Side-chain choices for a minibinder against a Chryseobacterium DUF4136 protein

How can a helical binder grip a loop whose chemistry changes along its length? The site on this target, a DUF4136 domain-containing protein from Chryseobacterium, runs from two arginines through a nonpolar, proline-containing stretch to a cluster of acidic residues. All structures and binding changes here are computed, not measured.

Target sequence: MKIHLYVYLFLFLNCQSQSADHNTFSQKAEIQFEDNYHYPYSLTEKNFLVIDTQDKMDQIYSTIHKKNGGRRLAPIPAITDEDTFIIIKPALRNSNDVSVEKMTIDNGTLYIKVKAFNNPNFSQTSRTSPNILLKILKKISVKKVVTQYLKSTS

Starting binder, 89 residues: SLAASIASFFLATLAYMANFEVEDDEDSKDFRWNFKELRKEFAEVARVFFRAARNGASKKKLRKLHKQGIGLLKQFRYYQGEYRAFRAQ

In silico complex, binder last:
């Protein structure tokens, strides 16, 4: 692990801090996130899941570790007051995955803008929605998730 | 003080994790990834702790962050044991 990786993460945090126009109307402002991983299997029976306790996170990762066959044990993230972990299950169109491009929140509804993405590590014939783990870089309350496809230019 | 004790834990553990070396070979690739991700997650909890302590957070909040840091350190030590066993083969 190299110090330049920490500088890159630090610069992202500084960009948020340097945005003195930190939108006081954050309900409609674009919010910062990290796309942690895309899972080709079910992590939740719900349409989405906010992971707001360590017990829930531990349970999710128990499933992940079991499905991975034990070779790579992804670290279990810590739940803190500074971020929000959420699993989303975007509907697929003509691809086996999506890339998460942008998100905004308005009155408890999380709007997630996606593009079609053909993930080479996923089944080329399955139409099962991925379970995508996102780390939203602030603590928010999510009551509903709406997936929106960005226009394709080709 | 409580804050000083927990701060010492985070600083010592950051140094401990930074000084652990994994062989730069293909067979250790998954272990390198695991340790890199654990260092990153631990550093995030440490940053949250130092901000909270600086802002006068309650003892309850500081203890919760400490517990989360301990959990990540336990994961790190588990992978160290797995790595050492792997290298001993």

The binder faces the loop with helices 2 and 3. Each candidate is made from the running best, initially the starting binder, and compared with it. Mutations are always in the binder.

1. What does Q68L in helix 3 do? Result: a predicted gain. The glutamine rests against target A78 and hydrogen-bonds to the backbone of target I79. Leucine keeps only the A78 contact, while the binder shifts and its K40 forms a salt bridge with target E34. A branched nonpolar side chain plausibly suits the alanine's methyl group, though the shift may also contribute. Q68L is carried forward.

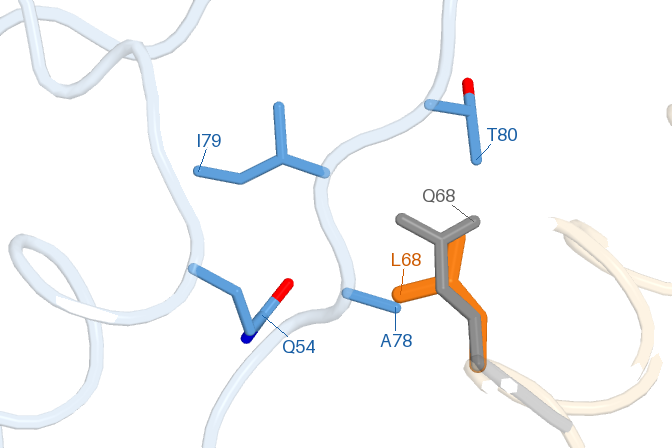
Q68L near target Q54, A78, I79 and T80, with the old binder laid onto the new pose (old side chain gray, new one orange, target residues blue). Throughout, dashed lines are the polar contacts of just the one model drawn; the description keeps to bonds found in a majority of the models.

2. How does A18D in helix 1 fare with Q75F in helix 3? Result: predicted affinity is lower. Position 18 has no lasting target contact in either form. Binder Q75 lies against target I76 and hydrogen-bonds to its backbone, whereas phenylalanine meets target H65 instead. Binder E41 gains a bond to the target A78 backbone, but the K40 salt bridge and binder L72's contact with A78 disappear. Losing the glutamine's bond is a likely cost, although the pair does not isolate it.

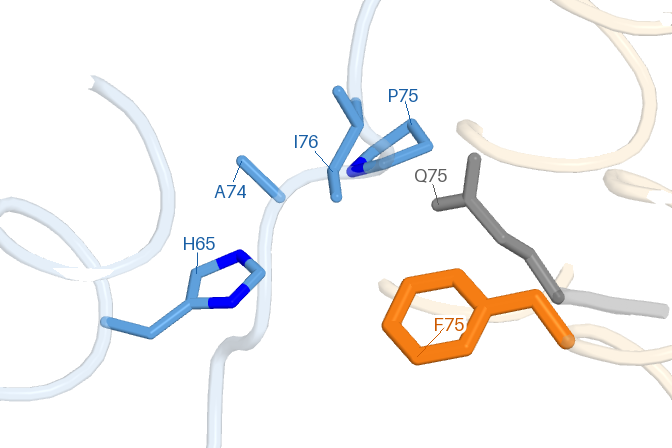
Q75F with target H65, A74, P75 and I76.

3. What follows from E41D and E44N, both in helix 2? Result: a large predicted gain. Shortening residue 41 exchanges a contact with target P77 for a hydrogen bond to the backbone of target A78. Binder E44 pairs with target K135 but sits near the like charge of target E34, while neutral asparagine only grazes target T80, D83 and K135. Binder R47 also gains a salt bridge to target E82. The new bonds and reduced repulsion may all help, and both mutations are kept.

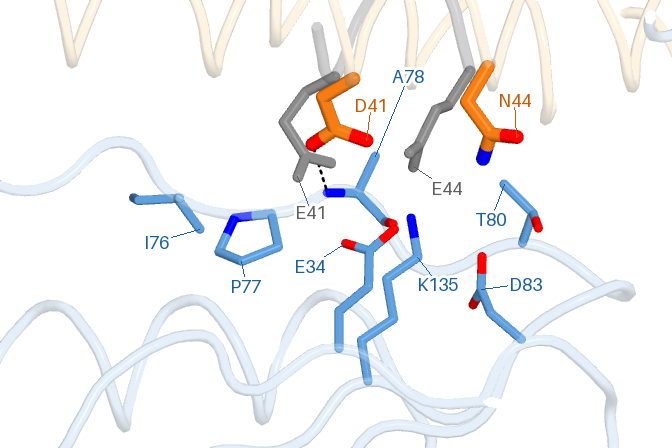
E41D and E44N with target E34, I76, P77, A78, T80, D83 and K135.

4. Does L14V in helix 1 change anything? Result: the candidate is about level by the score. Leucine has no persistent target contact, and valine only brushes target L9, although the pose moves. This position seems to contribute little to the interface, and the running best stands.

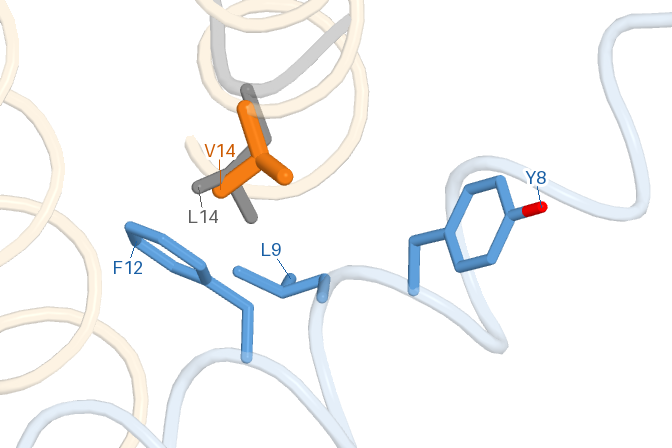
L14V with target Y8, L9 and F12.

5. What happens with N34I and R47S in helix 2? Result: the candidate is predicted to bind better. The asparagine bonds to the backbone of target L73 and touches target P75, while isoleucine makes a nonpolar contact with L73. Serine at 47 gives up the salt bridge to target E82. Hydrophobic packing may outweigh the lost polar contacts, which compete with water, but neither mutation is tested alone. Both join the running best.

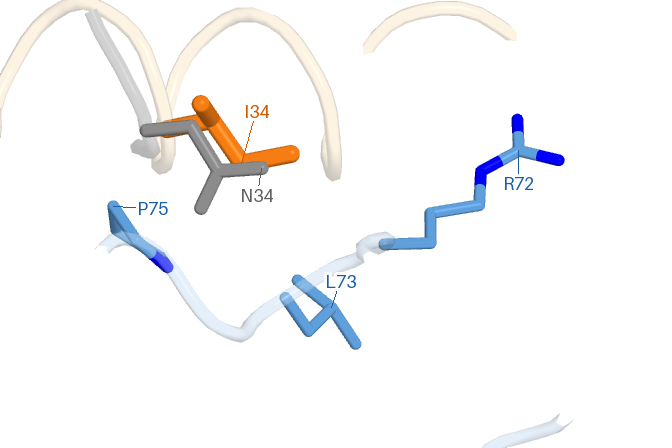
N34I with target R72, L73 and P75.

6. How does the calculation treat V48K in helix 2? Result: it is disfavored. Valine sits against target T80 and E82. Lysine retains both contacts and adds a hydrogen bond to T80 and a salt bridge to target D83, while binder L68 loses a contact with target Q54. The added bonds may not repay the cost of stripping water from a flexible, charged side chain and holding it still.

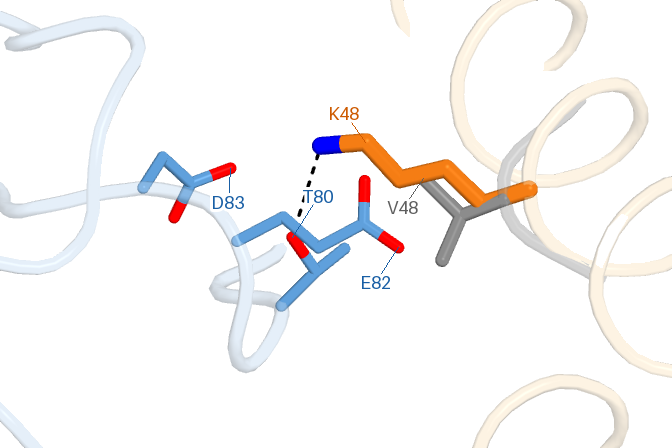
V48K with target T80, E82 and D83.

7. What is the effect of Q75L alone? Result: predicted affinity is much lower. Leucine still touches target I76, but its side chain cannot hydrogen-bond to the backbone there. Elsewhere, binder D41 gains packing against target A78 and binder L68 leaves target Q54. Because the nonpolar contact with I76 survives, the missing amide bond is the likeliest cause.

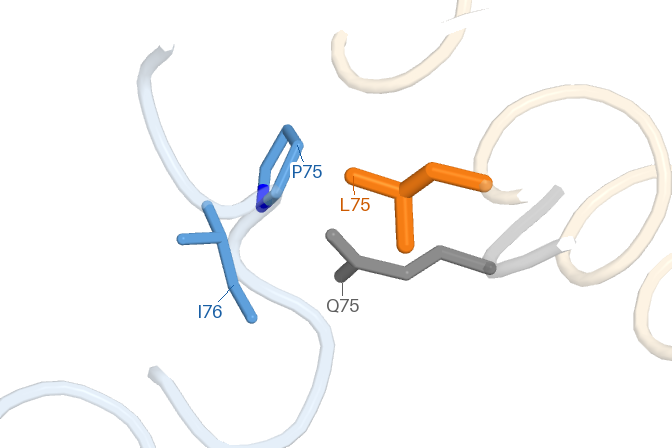
Q75L with target P75 and I76.

8. How do D41E and V45M in helix 2 compare with the running best? Result: the pair is far inferior by the score. The longer glutamate loses the bond to the target A78 backbone and only skims P77 and A78. Methionine presses on target T80, which valine scarcely reaches, but binder V48 loses T80 and binder L68 loses target Q54. The longer side chains may crowd this stretch, though their separate shares are unknown.

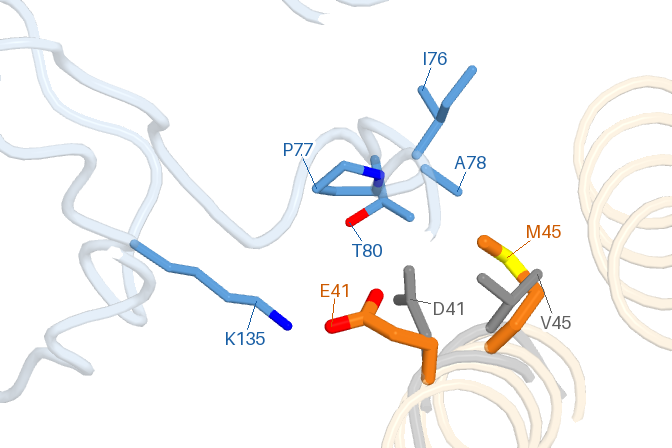
D41E and V45M with target I76, P77, A78, T80 and K135.

9. What if I34V accompanies Q75L? Result: a large predicted loss. Valine keeps the contact with target L73, while leucine at 75 gives up target I76 and its backbone bond for a contact with target P75. In the shifted pose, binder F31 reaches target L73 and binder W33 reaches target R71 and A74, but binder L68 parts from target Q54. Q75L is similarly costly alone, so it probably accounts for the loss.

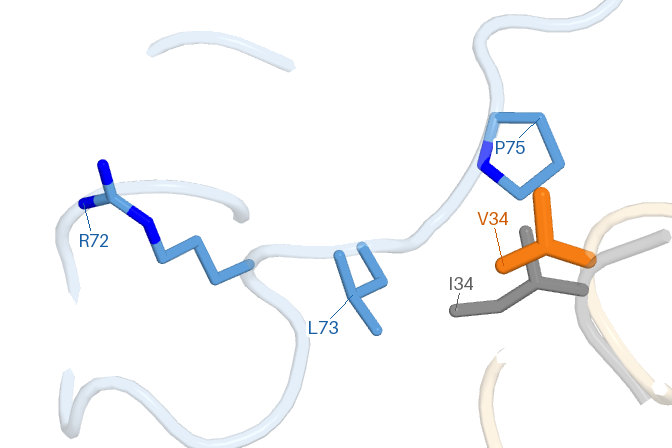
I34V with target R72, L73 and P75.

10. What does Y78A in helix 3 do? Result: predicted affinity is essentially unchanged. The tyrosine lies against target R71, and alanine holds no regular contact. The ring's contact therefore appears dispensable: being at an interface need not mean supporting it. The running best retains Y78.

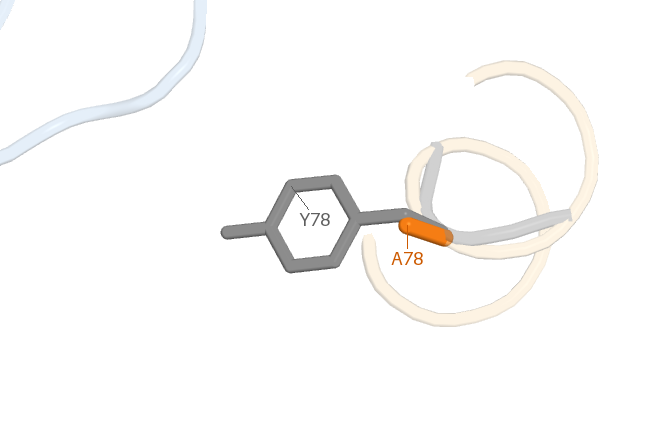
Y78A with the old binder laid onto the new pose and no target residue near enough to draw.

11. How does V48R fare together with Y79E in helix 3? Result: the candidate is strongly disfavored by the calculation. In the running best, V48 meets target T80 and E82, while Y79 bonds to the backbone of target R71 and A74 and leans on R71 and P75. The variant cannot be placed reliably, so it offers no contacts to interpret. Putting charges at two packing positions is a plausible cause.

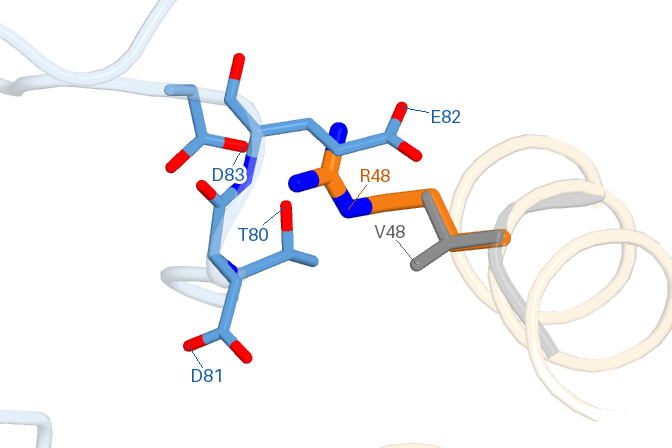
V48R laid onto the earlier design's pose, with target T80, D81, E82 and D83.

12. What comes of L68M and L72V in helix 3? Result: the candidate is predicted to bind worse. Both leucines contact target A78, and L68 also meets target Q54. Methionine only grazes target I79 and T80, and the shorter valine hardly reaches A78. Binder D41 gains a contact with target P77, apparently too little to offset the looser packing around A78.

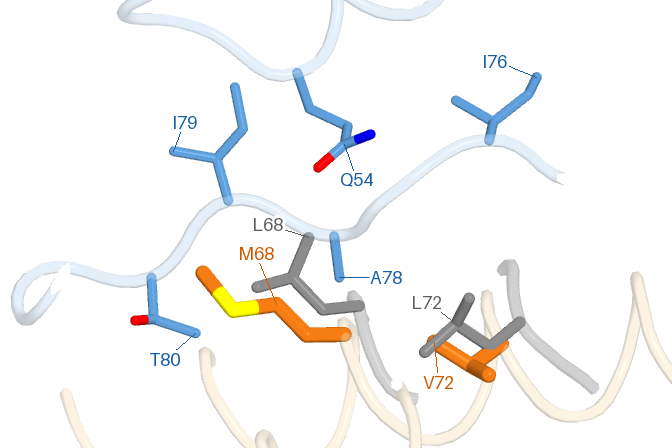
L68M and L72V with target Q54, I76, A78, I79 and T80.

13. Where do K64R and L72K in helix 3 leave the design? Result: it is far inferior by the score. Position 64 makes only glancing contact with target D81 either way. Lysine at 72 keeps the contact with target A78 and adds a bond to the target I76 backbone, while binder W33, Q75 and Y79 gain contacts with target A74, P75 and L73, respectively. These contacts do not explain the loss, though partly burying a charge among nonpolar residues might.

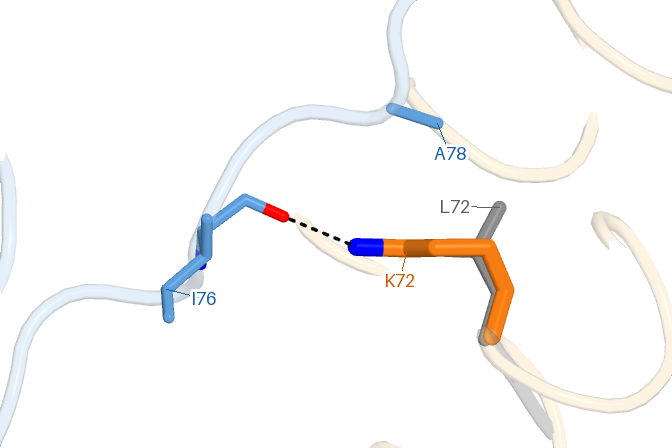
L72K with target I76 and A78, the old binder laid onto the new pose.

14. What is the outcome of N44W with V45S? Result: no appreciable predicted change. Tryptophan replaces the asparagine's faint contacts with packing against target E82, K135 and L137 and a hydrogen bond to target D83. Serine, like valine, only brushes target T80. As the pose moves, binder K40 settles against target E34, but binder D41 loses its bond to target A78 and binder L68 loses target Q54. Gains and losses may cancel, and the pair is not kept.

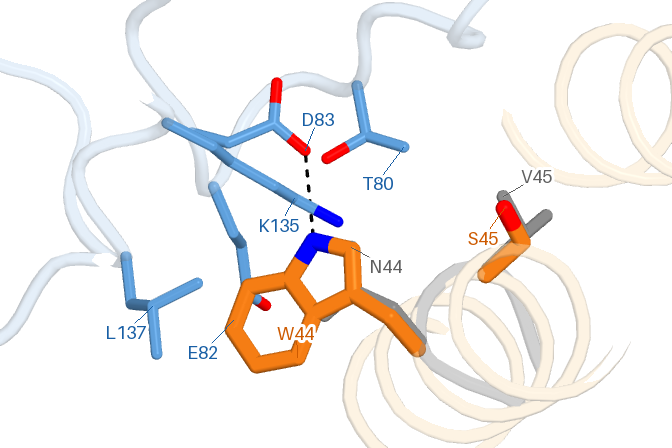
N44W and V45S with target T80, E82, D83, K135 and L137, the old binder laid onto the new pose.

15. How does I34V fare with K40F in helix 2? Result: the calculation has no clear preference. Valine touches target P75 as well as L73, and phenylalanine drops the lysine's marginal contact with target E34. Binder F31 gains target L73, and binder Y79 bonds to the target R72 backbone. Either branched nonpolar residue seems acceptable at 34, and the running best stays.

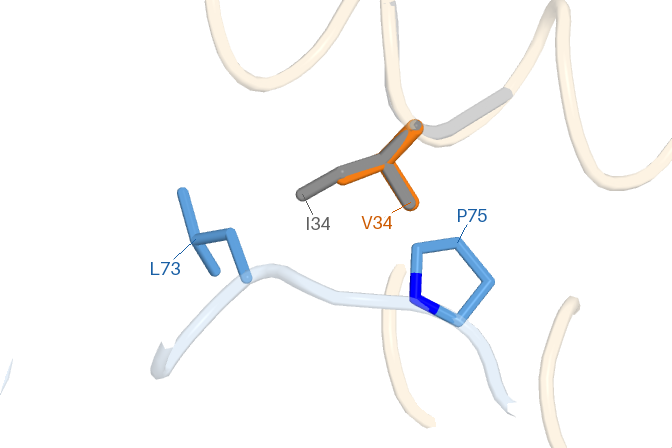
I34V with target L73 and P75, the old binder laid onto the new pose.

16. What does Q75I do? Result: the candidate is predicted to bind much worse. Isoleucine cannot reproduce the glutamine's hydrogen bond to the target I76 backbone. The variant's placement is too uncertain to assign contacts, but the outcome agrees with the other nonpolar replacements at 75.

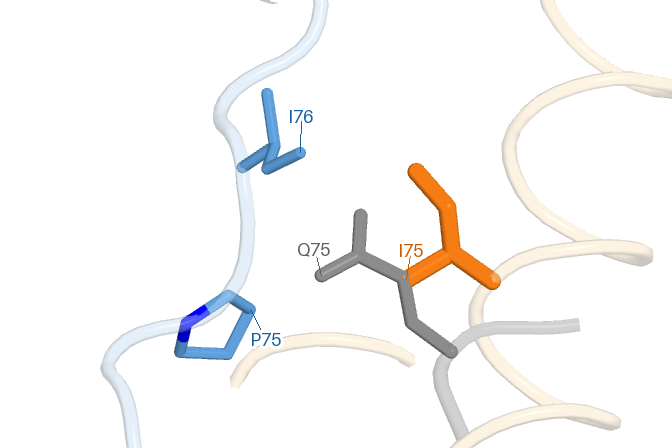
Q75I with target P75 and I76.

The best design overall is candidate 5, which carries N34I, E41D, E44N, R47S and Q68L. It shows a large predicted gain over the start, and its interface is modelled with confidence.

Final sequence: SLAASIASFFLATLAYMANFEVEDDEDSKDFRWIFKELRKDFANVASVFFRAARNGASKKKLRKLHKLGIGLLKQFRYYQGEYRAFRAQ

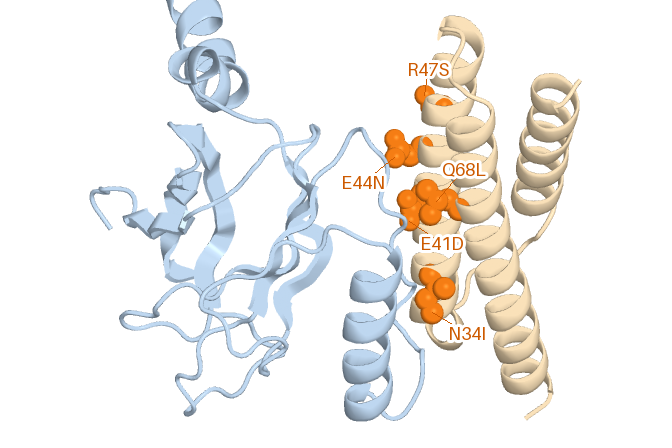
The whole final complex, with the target pale blue, the binder pale orange and the side chains that differ from the start as orange spheres.

The predictions favor a binder that hydrogen-bonds to the loop's backbone and covers its nonpolar side chains. The clearest preference is glutamine at 75, bonding to target I76. Aspartate at 41, bonding to target A78, is favored together with a neutral residue at 44. Binder Y79 also holds the backbone, although it is changed only in a pair. Nonpolar packing comes from isoleucine or valine at 34 against target L73, leucines at 68 and 72 around target A78, and valine at 48 against target T80 and E82. Binder W33 and L38 cover target P75, and binder R51 and K61 pair with target E82 and D81, but these positions go untested.

The calculation disfavors nonpolar residues at 75 and lysine at 48. On the evidence of paired mutations, it also argues against charge at 72 or 79, looser packing at 68 and 72, and longer side chains at 41 and 45. Positions 14, 40, 47 and 78 appear more forgiving.